Nanobody mutations against a bacterial MetA-pathway of phenol degradation protein

Target, the MetA-pathway of phenol degradation protein: MSQFIYQSNTDGPCGSKLGLNVIVPEVWLDLDTGASDFLNEESFGIGDLWVGPYLQWDPVMGKDGPIFMHRIEFQLILPTGEYDNDLELNPGSNLFSFNPYWAGTYFLTPKWTTSWRVHYLWNGENDSPNQNLYPGARDMQPGQAIHVNFTTDYEVIPKTLRLGLNGYFLDQITDSKINGRDIPHSQEQVFAIGPGLLYSFNQDNHLFLNLYFETDAENRAEGERLNIRYIRHF

Starting nanobody, numbered sequentially along the chain: QWQLVESGGGLVQAGGSLRLSCTASGFDTGDIYMGWYRQTAGNEREWVAFIFSEGKISYADSVKGRFTISRDNAKNTVYLQMNSLKPEDTAVYYCAALVQQEVFRLHWGQGTPVTVSS

Computed backbone of the complex, before any changes:
């Protein structure tokens, strides 16, 4: 994943500063938790371009330092990624998305933070849906959704170990459509929460382990997920 | 890879001055809010000063009027000018960065010790 951030000195509304976030996803499908089904000979693909103008606020300062920091990003996801409608898994989605979000972090102490991202997702149409997944479809439009990620975590060993609780919530608020027609019972919902840790071998090598217990699922499978992510900075 | 490297600590007599420096490297070109904390033995780290966008500055009450924070964006360096030092200012001084990645987190340097003798 290649990311380019430009934070300007230009004043925005309500005491914010303007910025631009550009992300070019680079996808190795056999590295995703869901990538166990990867059968494509290509081990590398370029995902959809993410472009997000954003508003950044300076931290709110309390008596003992920063206590709250937040931003709003108006993320656009462009159908520029590699997409082949003969494949069930693709790096790109072949649809435009508008995904504005509010991200915040509250510092209960310098060692204890609670963070969240609250998204609204609107999707355009994929005009070349996979025919095994969507037989007979000329176009497919995923429904609008609200999705939230959150974490609360504590620095147990400085620079080395953080422990916490992590979760997500997804609520699809409109029906998905095939050929312009609503699909009954297509509004998905799930809530998950579970323990997690961040272990830093050094400043360049990090291991995330998150265990999620899903509950309140509607119109989707419900289960348990183990998410293992290794990040190396070069 | 990111690094925060402090320098300028040492021994000074009460009433004296020191200038601490912190150079940041390896951070994304996004906005980085930088500042200083300090820690005495057996206590939690205590905030000292923070510099924000456009050079907006905030100081802890205990150091207002005596300490001055500044930033040289061309060198990606933050300075803490400490004047009228008191024995109570004796601590290890840590450079800190508030970095926006997945979430907003405080990142710390290794620290530079400052001793103010009476």
């Amino acid at each position: 994943m290649s990311q380019f951030i430009y934070q300007s000195n230009t004043d925005g509304p309500c005491g914010s500063k303007l910025g631009l976030n550009v992300i070019v996803p680079e996808v190795w499908l056999d590295l995703d938790t869901g990538a166990s089904d990867f059968l494509n000979e290509e081990s590398f693909g370029i995902g959809d371009l993410w472009v997000g103008p954003y508003l950044q606020w300076d931290p709110v300062m309390g008596k003992d330092g920063p206590i709250f920091m937040h931003r709003i990003e108006f993320q656009l996801i462009l159908p520029t990624g590699e997409y082949d409608n003969d494949l069930e898994l693709n790096p790109g989605s072949n649809l435009f998305s508008f995904n504005p979000y509010w991200a915040g972090t509250y510092f209960l102490t310098p060692k204890w933070t609670t963070s969240w991202r609250v998204h609204y997702l609107w999707n355009g149409e994929n005009d070349s849906p996979n025919q095994n997944l969507y037989p007979g479809a000329r176009d497919m439009q995923p429904g609008q959704a609200i999705h939230v990620n959150f974490t609360t975590d504590y620095e147990v060993i400085p620079k080395t170990l953080r422990l916490g609780l992590n979760g997500y919530f997804l609520d699809q608020i409109t029906d998905s459509k095939i050929n312009g027609r609503d699909i009954p019972h297509s509004q998905e919902q799930v809530f998950a929460i579970g323990p997690g840790l961040l272990y830093s071998f050094n400043q360049d090598n990090h291991l995330f382990l998150n265990l999620y217990f899903e509950t309140d699922a509607e119109n989707r499978a419900e289960g348990e997920r183990l998410n293992i992510r290794y990040i190396r900075h070069f | 890879q990111w690094q925060l490297v402090e320098s300028g600590g040492g021994l000074v007599q009460a009433g004296g001055s020191l200038r601490l420096s912190c150079t940041a490297s390896g951070f994304d070109t996004g906005d980085i809010y930088m500042g200083w904390y300090r820690q005495t033995a057996g206590n939690e780290r205590e905030w000292v000063a923070f510099i924000f966008s456009e050079g907006k500055i905030s100081y802890a009450d205990s150091v207002k009027g005596r300490f001055t924070i500044s930033r040289d964006n061309a060198k990606n360096t933050v300075y803490l000018q400490m004047n009228s030092l008191k024995p109570e200012d004796t601590a290890v001084y840590y450079c800190a960065a508030l970095v926006q990645q997945e979430v907003f987190r405080l990142h710390w340097g290794q620290g530079t010790p400052v001793t103010v003798s009476s």

Every structure and binding outcome below was predicted by computation, and none was measured.

Candidate 1. F104P/L106F changed the binder's CDR3. F104 had rested against target Q56, M69, H70, R71 and T105, with a backbone hydrogen bond to T105, while L106 had touched target F107 and P110. The binder bearing these mutations was predicted to engage the target more tightly than the starting nanobody did. P104 sat against target M69, T105 and F107, and F106 added target P66 to the leucine's contacts. A rigid proline and a broader ring probably suited this largely nonpolar patch, although their contributions were not separated. This candidate became the parent sequence.

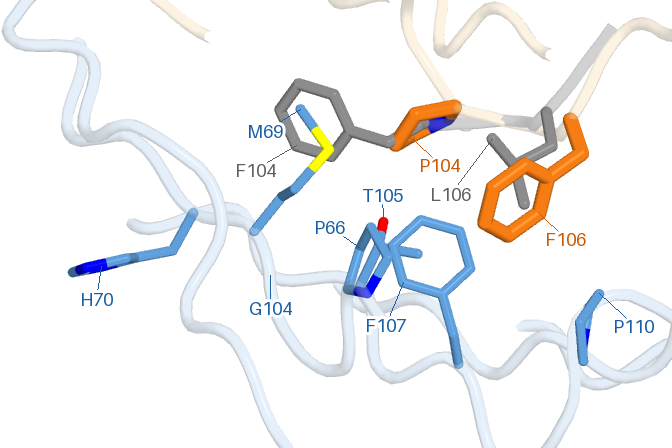
F104P/L106F near target P66, M69, T105, F107 and P110, with old side chains gray, new ones orange and target residues blue. Dashes in these pictures mark polar contacts in a single prediction; the text follows the consensus of the predictions, so the two can differ.

Candidate 2. G30Y/S53Q replaced a CDR1 glycine that had grazed target Q7 and a CDR2 serine that had hydrogen-bonded to target K17 and D58. With this pair engineered in, the target was predicted to find the binder an essentially unchanged partner. Y30 only brushed target I5 and Q7, and Q53 traded the serine's bonds for slight contact with target N9. Those bonds were apparently dispensable. The parent sequence stood.

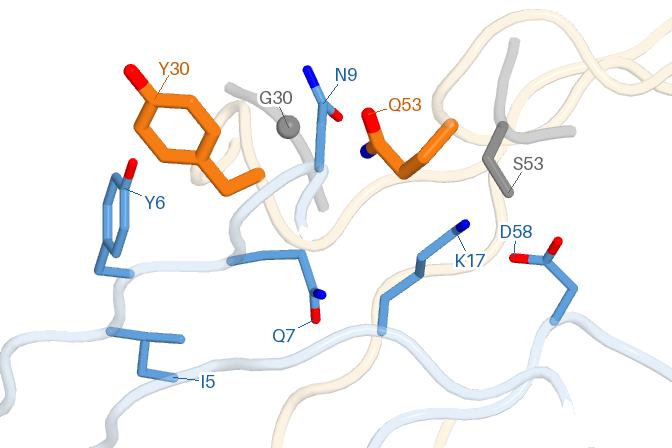
G30Y/S53Q with target I5, Q7, N9, K17 and D58.

Candidate 3. Q100F/V103P altered CDR3, where Q100 had hydrogen-bonded to target Q56 and V103 had leaned on target S115. The predicted effect on binding was negligible. F100 lay against target Q7, Q56 and M69, and P103 against target S115 and T151. The added packing may only have repaid the lost hydrogen bond. Neither mutation was kept.

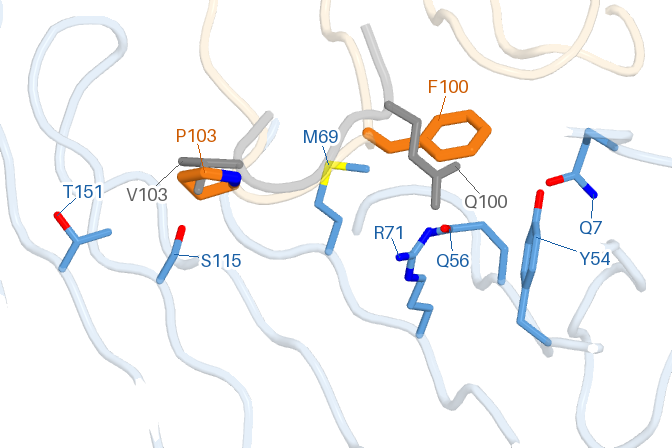
Q100F/V103P with target Q7, Q56, M69, S115 and T151.

Candidate 4. Q100P/E102P replaced the same glutamine, bonded to target Q56, and a CDR3 glutamate that had scarcely reached target R117 and R229. This binder was modelled as engaging the target more tightly than the parent sequence did. P100 made only light contact, but the backbone of P102 hydrogen-bonded to target R117. Between them, binder Q101 gained hydrogen bonds to target N21 and Y54 and settled against target R71. Proline restricts the backbone, so the pair plausibly held Q101 toward these polar partners. Both mutations were carried forward.

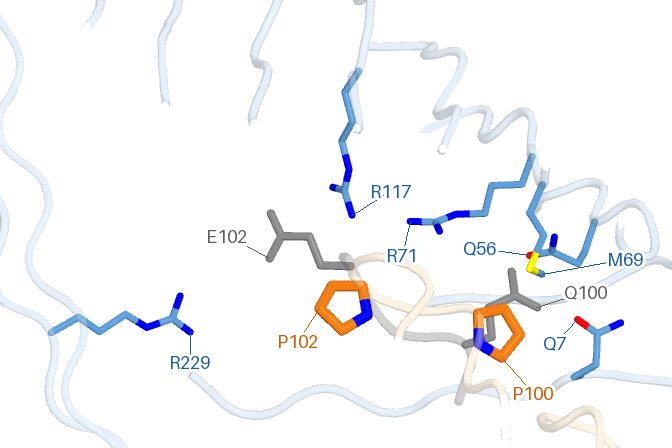
Q100P/E102P with target Q56, M69, R71, R117 and R229.

Candidate 5. Y33K/S53K put lysines into CDR1 and CDR2. Both old residues had hydrogen-bonded to target D58, and Y33 had also covered target D58, P59 and M69. The target was expected to find this binder a much looser partner. K33 formed a salt bridge with target D58 but lost M69, and K53 bonded to target N9 while approaching the positive target K17. The pose shifted, and binder Q101 lost its hydrogen bonds. Lost ring packing and charge repulsion may both have contributed. The parent sequence was retained.

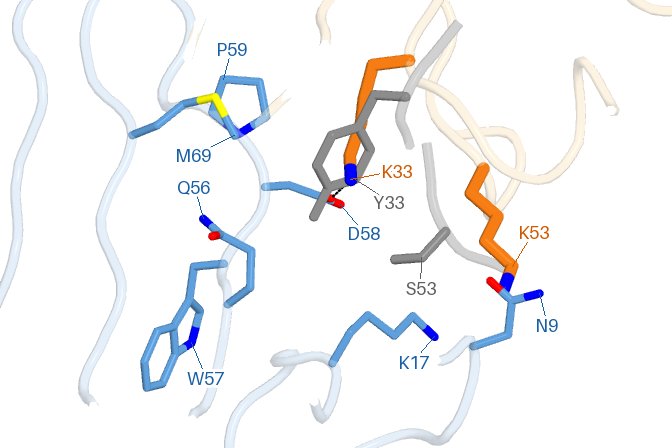
Y33K/S53K with target N9, K17, D58, P59 and M69.

Candidate 6. F50W/F52V changed CDR2, where F50 had contacted target M61 and P66, and F52 target D58, P59 and M61. The computed verdict was no appreciable effect. W50 kept the same partners, whereas V52 reached only target D58. Either the ring at binder position 52 mattered little or the larger tryptophan compensated for its loss. The pair was not adopted.

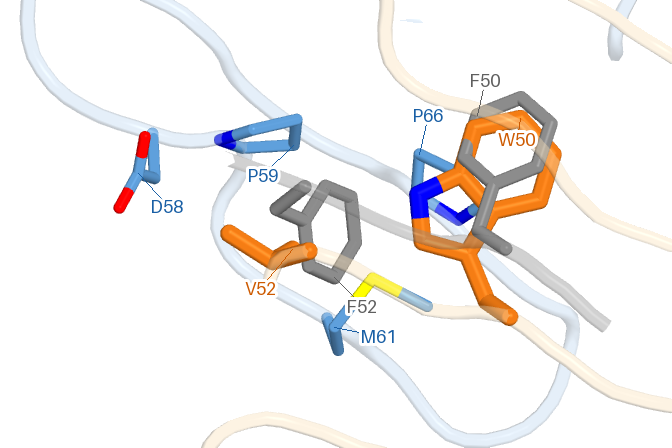
F50W/F52V with target D58, P59, M61 and P66.

Candidate 7. Y33F/P104R removed the hydroxyl from the tyrosine bonded to target D58 and replaced the proline lying on target M69, T105 and F107. The resulting binder was predicted to engage the target far less tightly than the parent sequence did. F33 lost the hydrogen bond and its contact with target M69. R104 left target F107 and brought a positive charge near target R71. Either change could have accounted for the drop, and both were discarded.

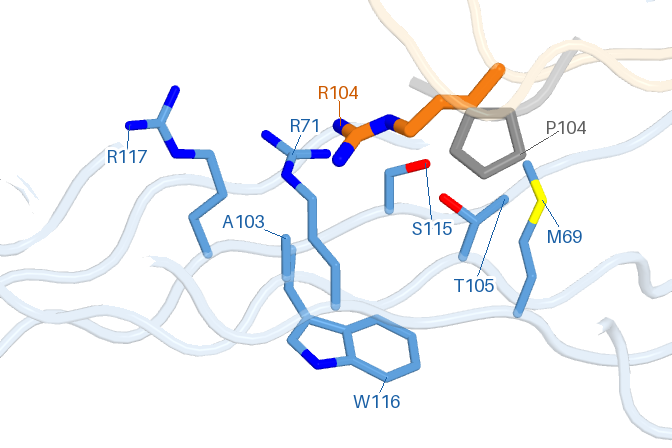
P104R with target M69, R71, T105 and R117.

Candidate 8. T29Y/S58W enlarged a CDR1 threonine that had made no lasting target contact and a CDR2 serine that had touched target M61. With these mutations in place, the target was predicted to find the binder a tighter partner. Y29 lay against target I5 and Q7 and hydrogen-bonded to Q7, while W58 stayed on target M61. The tyrosine's reach to this strand seemed the likelier benefit, though tryptophan may also have covered the methionine better. This candidate became the parent sequence.

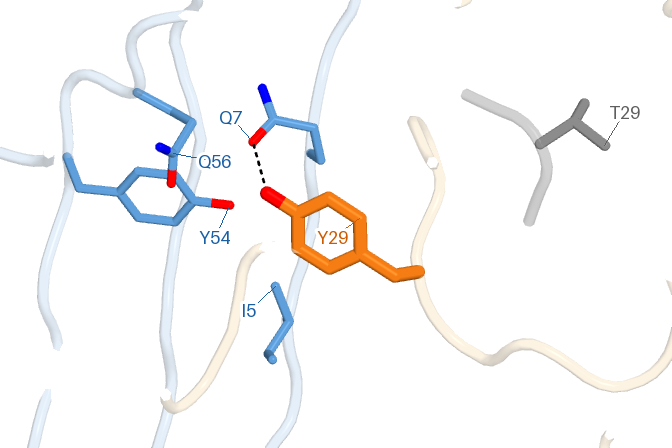
T29Y with target I5, Q7, Y54 and Q56, the old binder laid onto the new pose.

Candidate 9. Y29V/D31N changed CDR1, where Y29 had engaged target I5 and Q7, and D31 had skimmed target Q7, S8 and N9. The prediction for binding was strongly unfavorable. V29 made no stable contact, and N31 only grazed target Q7. Valine was probably too short to reach the strand, and new backbone hydrogen bonds from CDR3 to target R71 did not make up the difference. The parent sequence stayed.

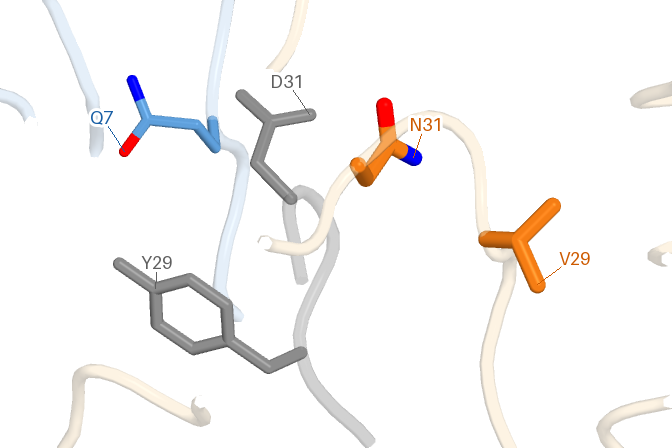
Y29V/D31N with target Q7, the old binder superimposed on the new pose.

Candidate 10. Y29V/P102E replaced the tyrosine on target I5 and Q7 together with the proline whose backbone had bonded to target R117. This binder was computed to engage the target much less tightly than the parent sequence did. E102 formed a salt bridge with target R117 and a hydrogen bond with target Y101, but sat near the negative target E73. V29 again lacked a partner, and binder Q101 lost its bond to target N21. The result shared with candidate 9 pointed toward the missing tyrosine, leaving the glutamate's own effect uncertain. Neither mutation was kept.

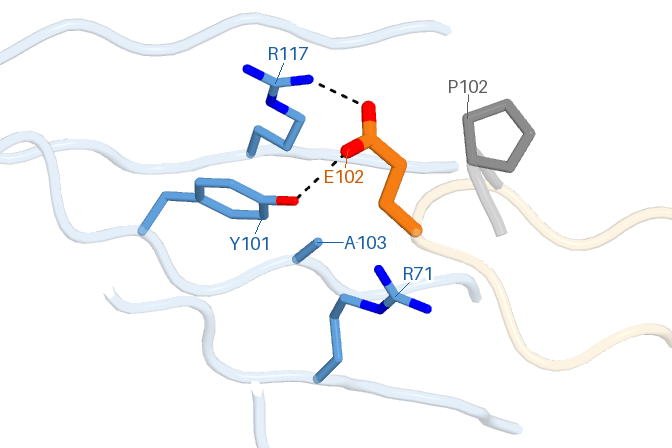
P102E with target R71, Y101 and R117, the old binder laid onto the new pose.

Candidate 11. D31G/R105I removed the aspartate lightly touching target Q7, S8 and N9, and a CDR3 arginine that had paired with target D153 while lying against the like-charged target R162. The target was expected to find this binder a looser partner. G31 made a backbone hydrogen bond to target N9, and I105 kept contact with target R162 but lost the salt bridge. That bridge may have been worth more than relief from repulsion, although binder Y29, Q101 and P102 also lost hydrogen bonds. The parent sequence stood.

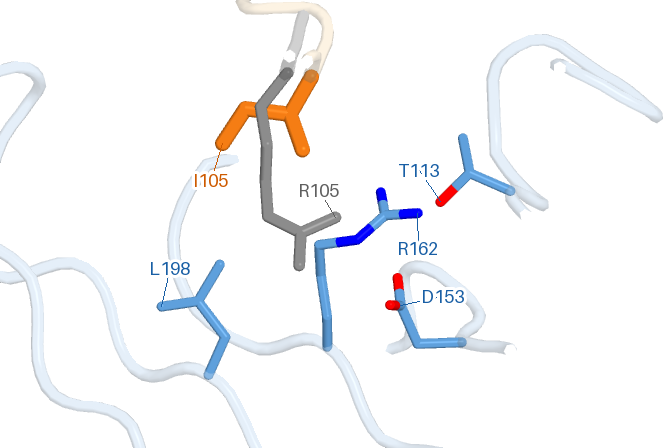
R105I with target T113, D153, R162 and L198.

Candidate 12. Y29I/E54D exchanged the tyrosine on target I5 and Q7 and shortened a CDR2 glutamate that had formed a salt bridge with target K17. The modelled effect was unfavorable. D54 preserved the bridge and, like the glutamate, remained near the negative target D58, whereas I29 found no lasting contact. With the charges conserved, loss of the tyrosine was the likelier cause. The pair was dropped.

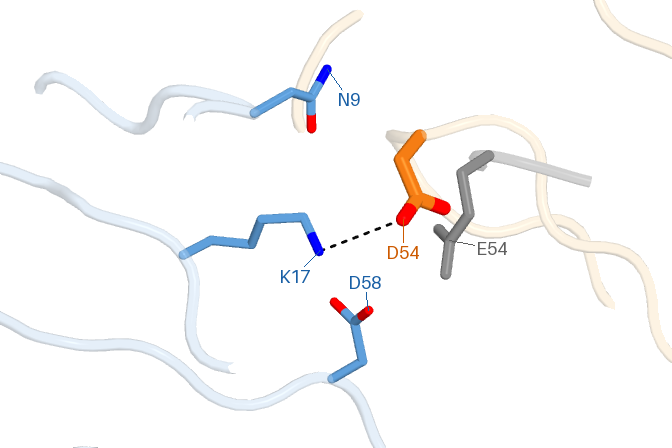
E54D with target N9, K17 and D58.

Candidate 13. P104R/F106I changed CDR3, where P104 had contacted target M69, T105 and F107, and F106 target P66, F107 and P110. The binder bearing them was predicted to engage the target far less tightly than the parent sequence did. R104 only brushed target T105, T113 and S115, I106 lost target P66, and the pose shifted. The original pair had probably anchored the loop on a nonpolar surface poorly suited to a long, charged side chain. The parent sequence was retained.

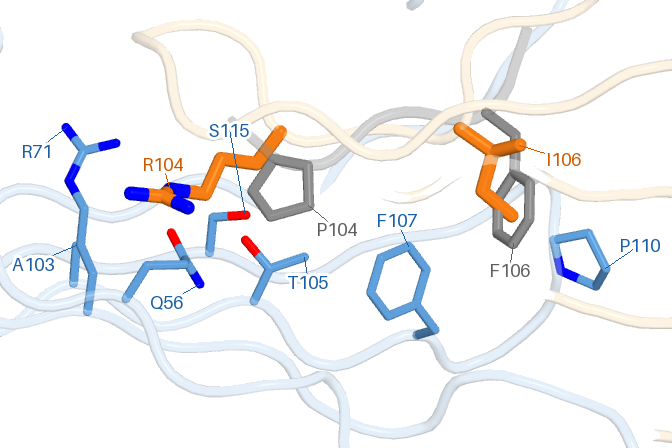
P104R/F106I with target R71, T105, F107, P110 and S115.

Candidate 14. W58D/F106L replaced the tryptophan on target M61 and the phenylalanine on target P66, F107 and P110. The target was predicted to find this binder a much looser partner. Binder D58 hardly reached target M61, and L106 kept only slight contact with target P110. Binder framework residues Y37 and W108 also left that proline. Smaller side chains, one of them charged, probably covered these hydrophobic surfaces poorly, though neither mutation was tested alone. Both were discarded.

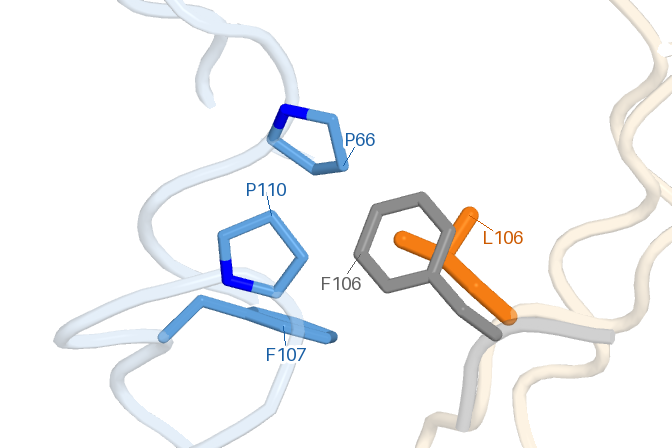
F106L with target P66, F107 and P110.

The best design was candidate 8, which carried T29Y/S58W/Q100P/E102P/F104P/L106F. It had a confidently modelled interface and was predicted to bind far better than the starting nanobody.

Final sequence: QWQLVESGGGLVQAGGSLRLSCTASGFDYGDIYMGWYRQTAGNEREWVAFIFSEGKIWYADSVKGRFTISRDNAKNTVYLQMNSLKPEDTAVYYCAALVPQPVPRFHWGQGTPVTVSS

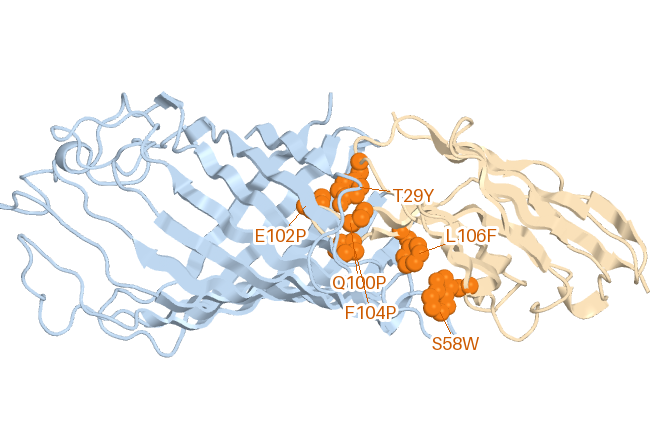
The whole final complex, with the target pale blue, the binder pale orange and the side chains that differ from the start as orange spheres.

Because mutations came in pairs, preferences at single positions remained inferences. The predictions favored a binder that covered the target's nonpolar M61, P66, M69, F107 and P110, using a compact proline at binder position 104 and aromatic rings at 106 and possibly 58. They favored tyrosines at binder positions 29 and 33, combining packing with hydrogen bonds to target Q7 and D58, respectively. In CDR3 they also favored prolines flanking the polar Q101, and an arginine at 105 facing target D153. The changes tried at binder positions 30, 50, 52 and 103 brought no net gain. Designs fared worse in prediction when they carried an aliphatic residue at 29 or 106, arginine at 104, lysines at 33 and 53, isoleucine at 105 or aspartate at 58.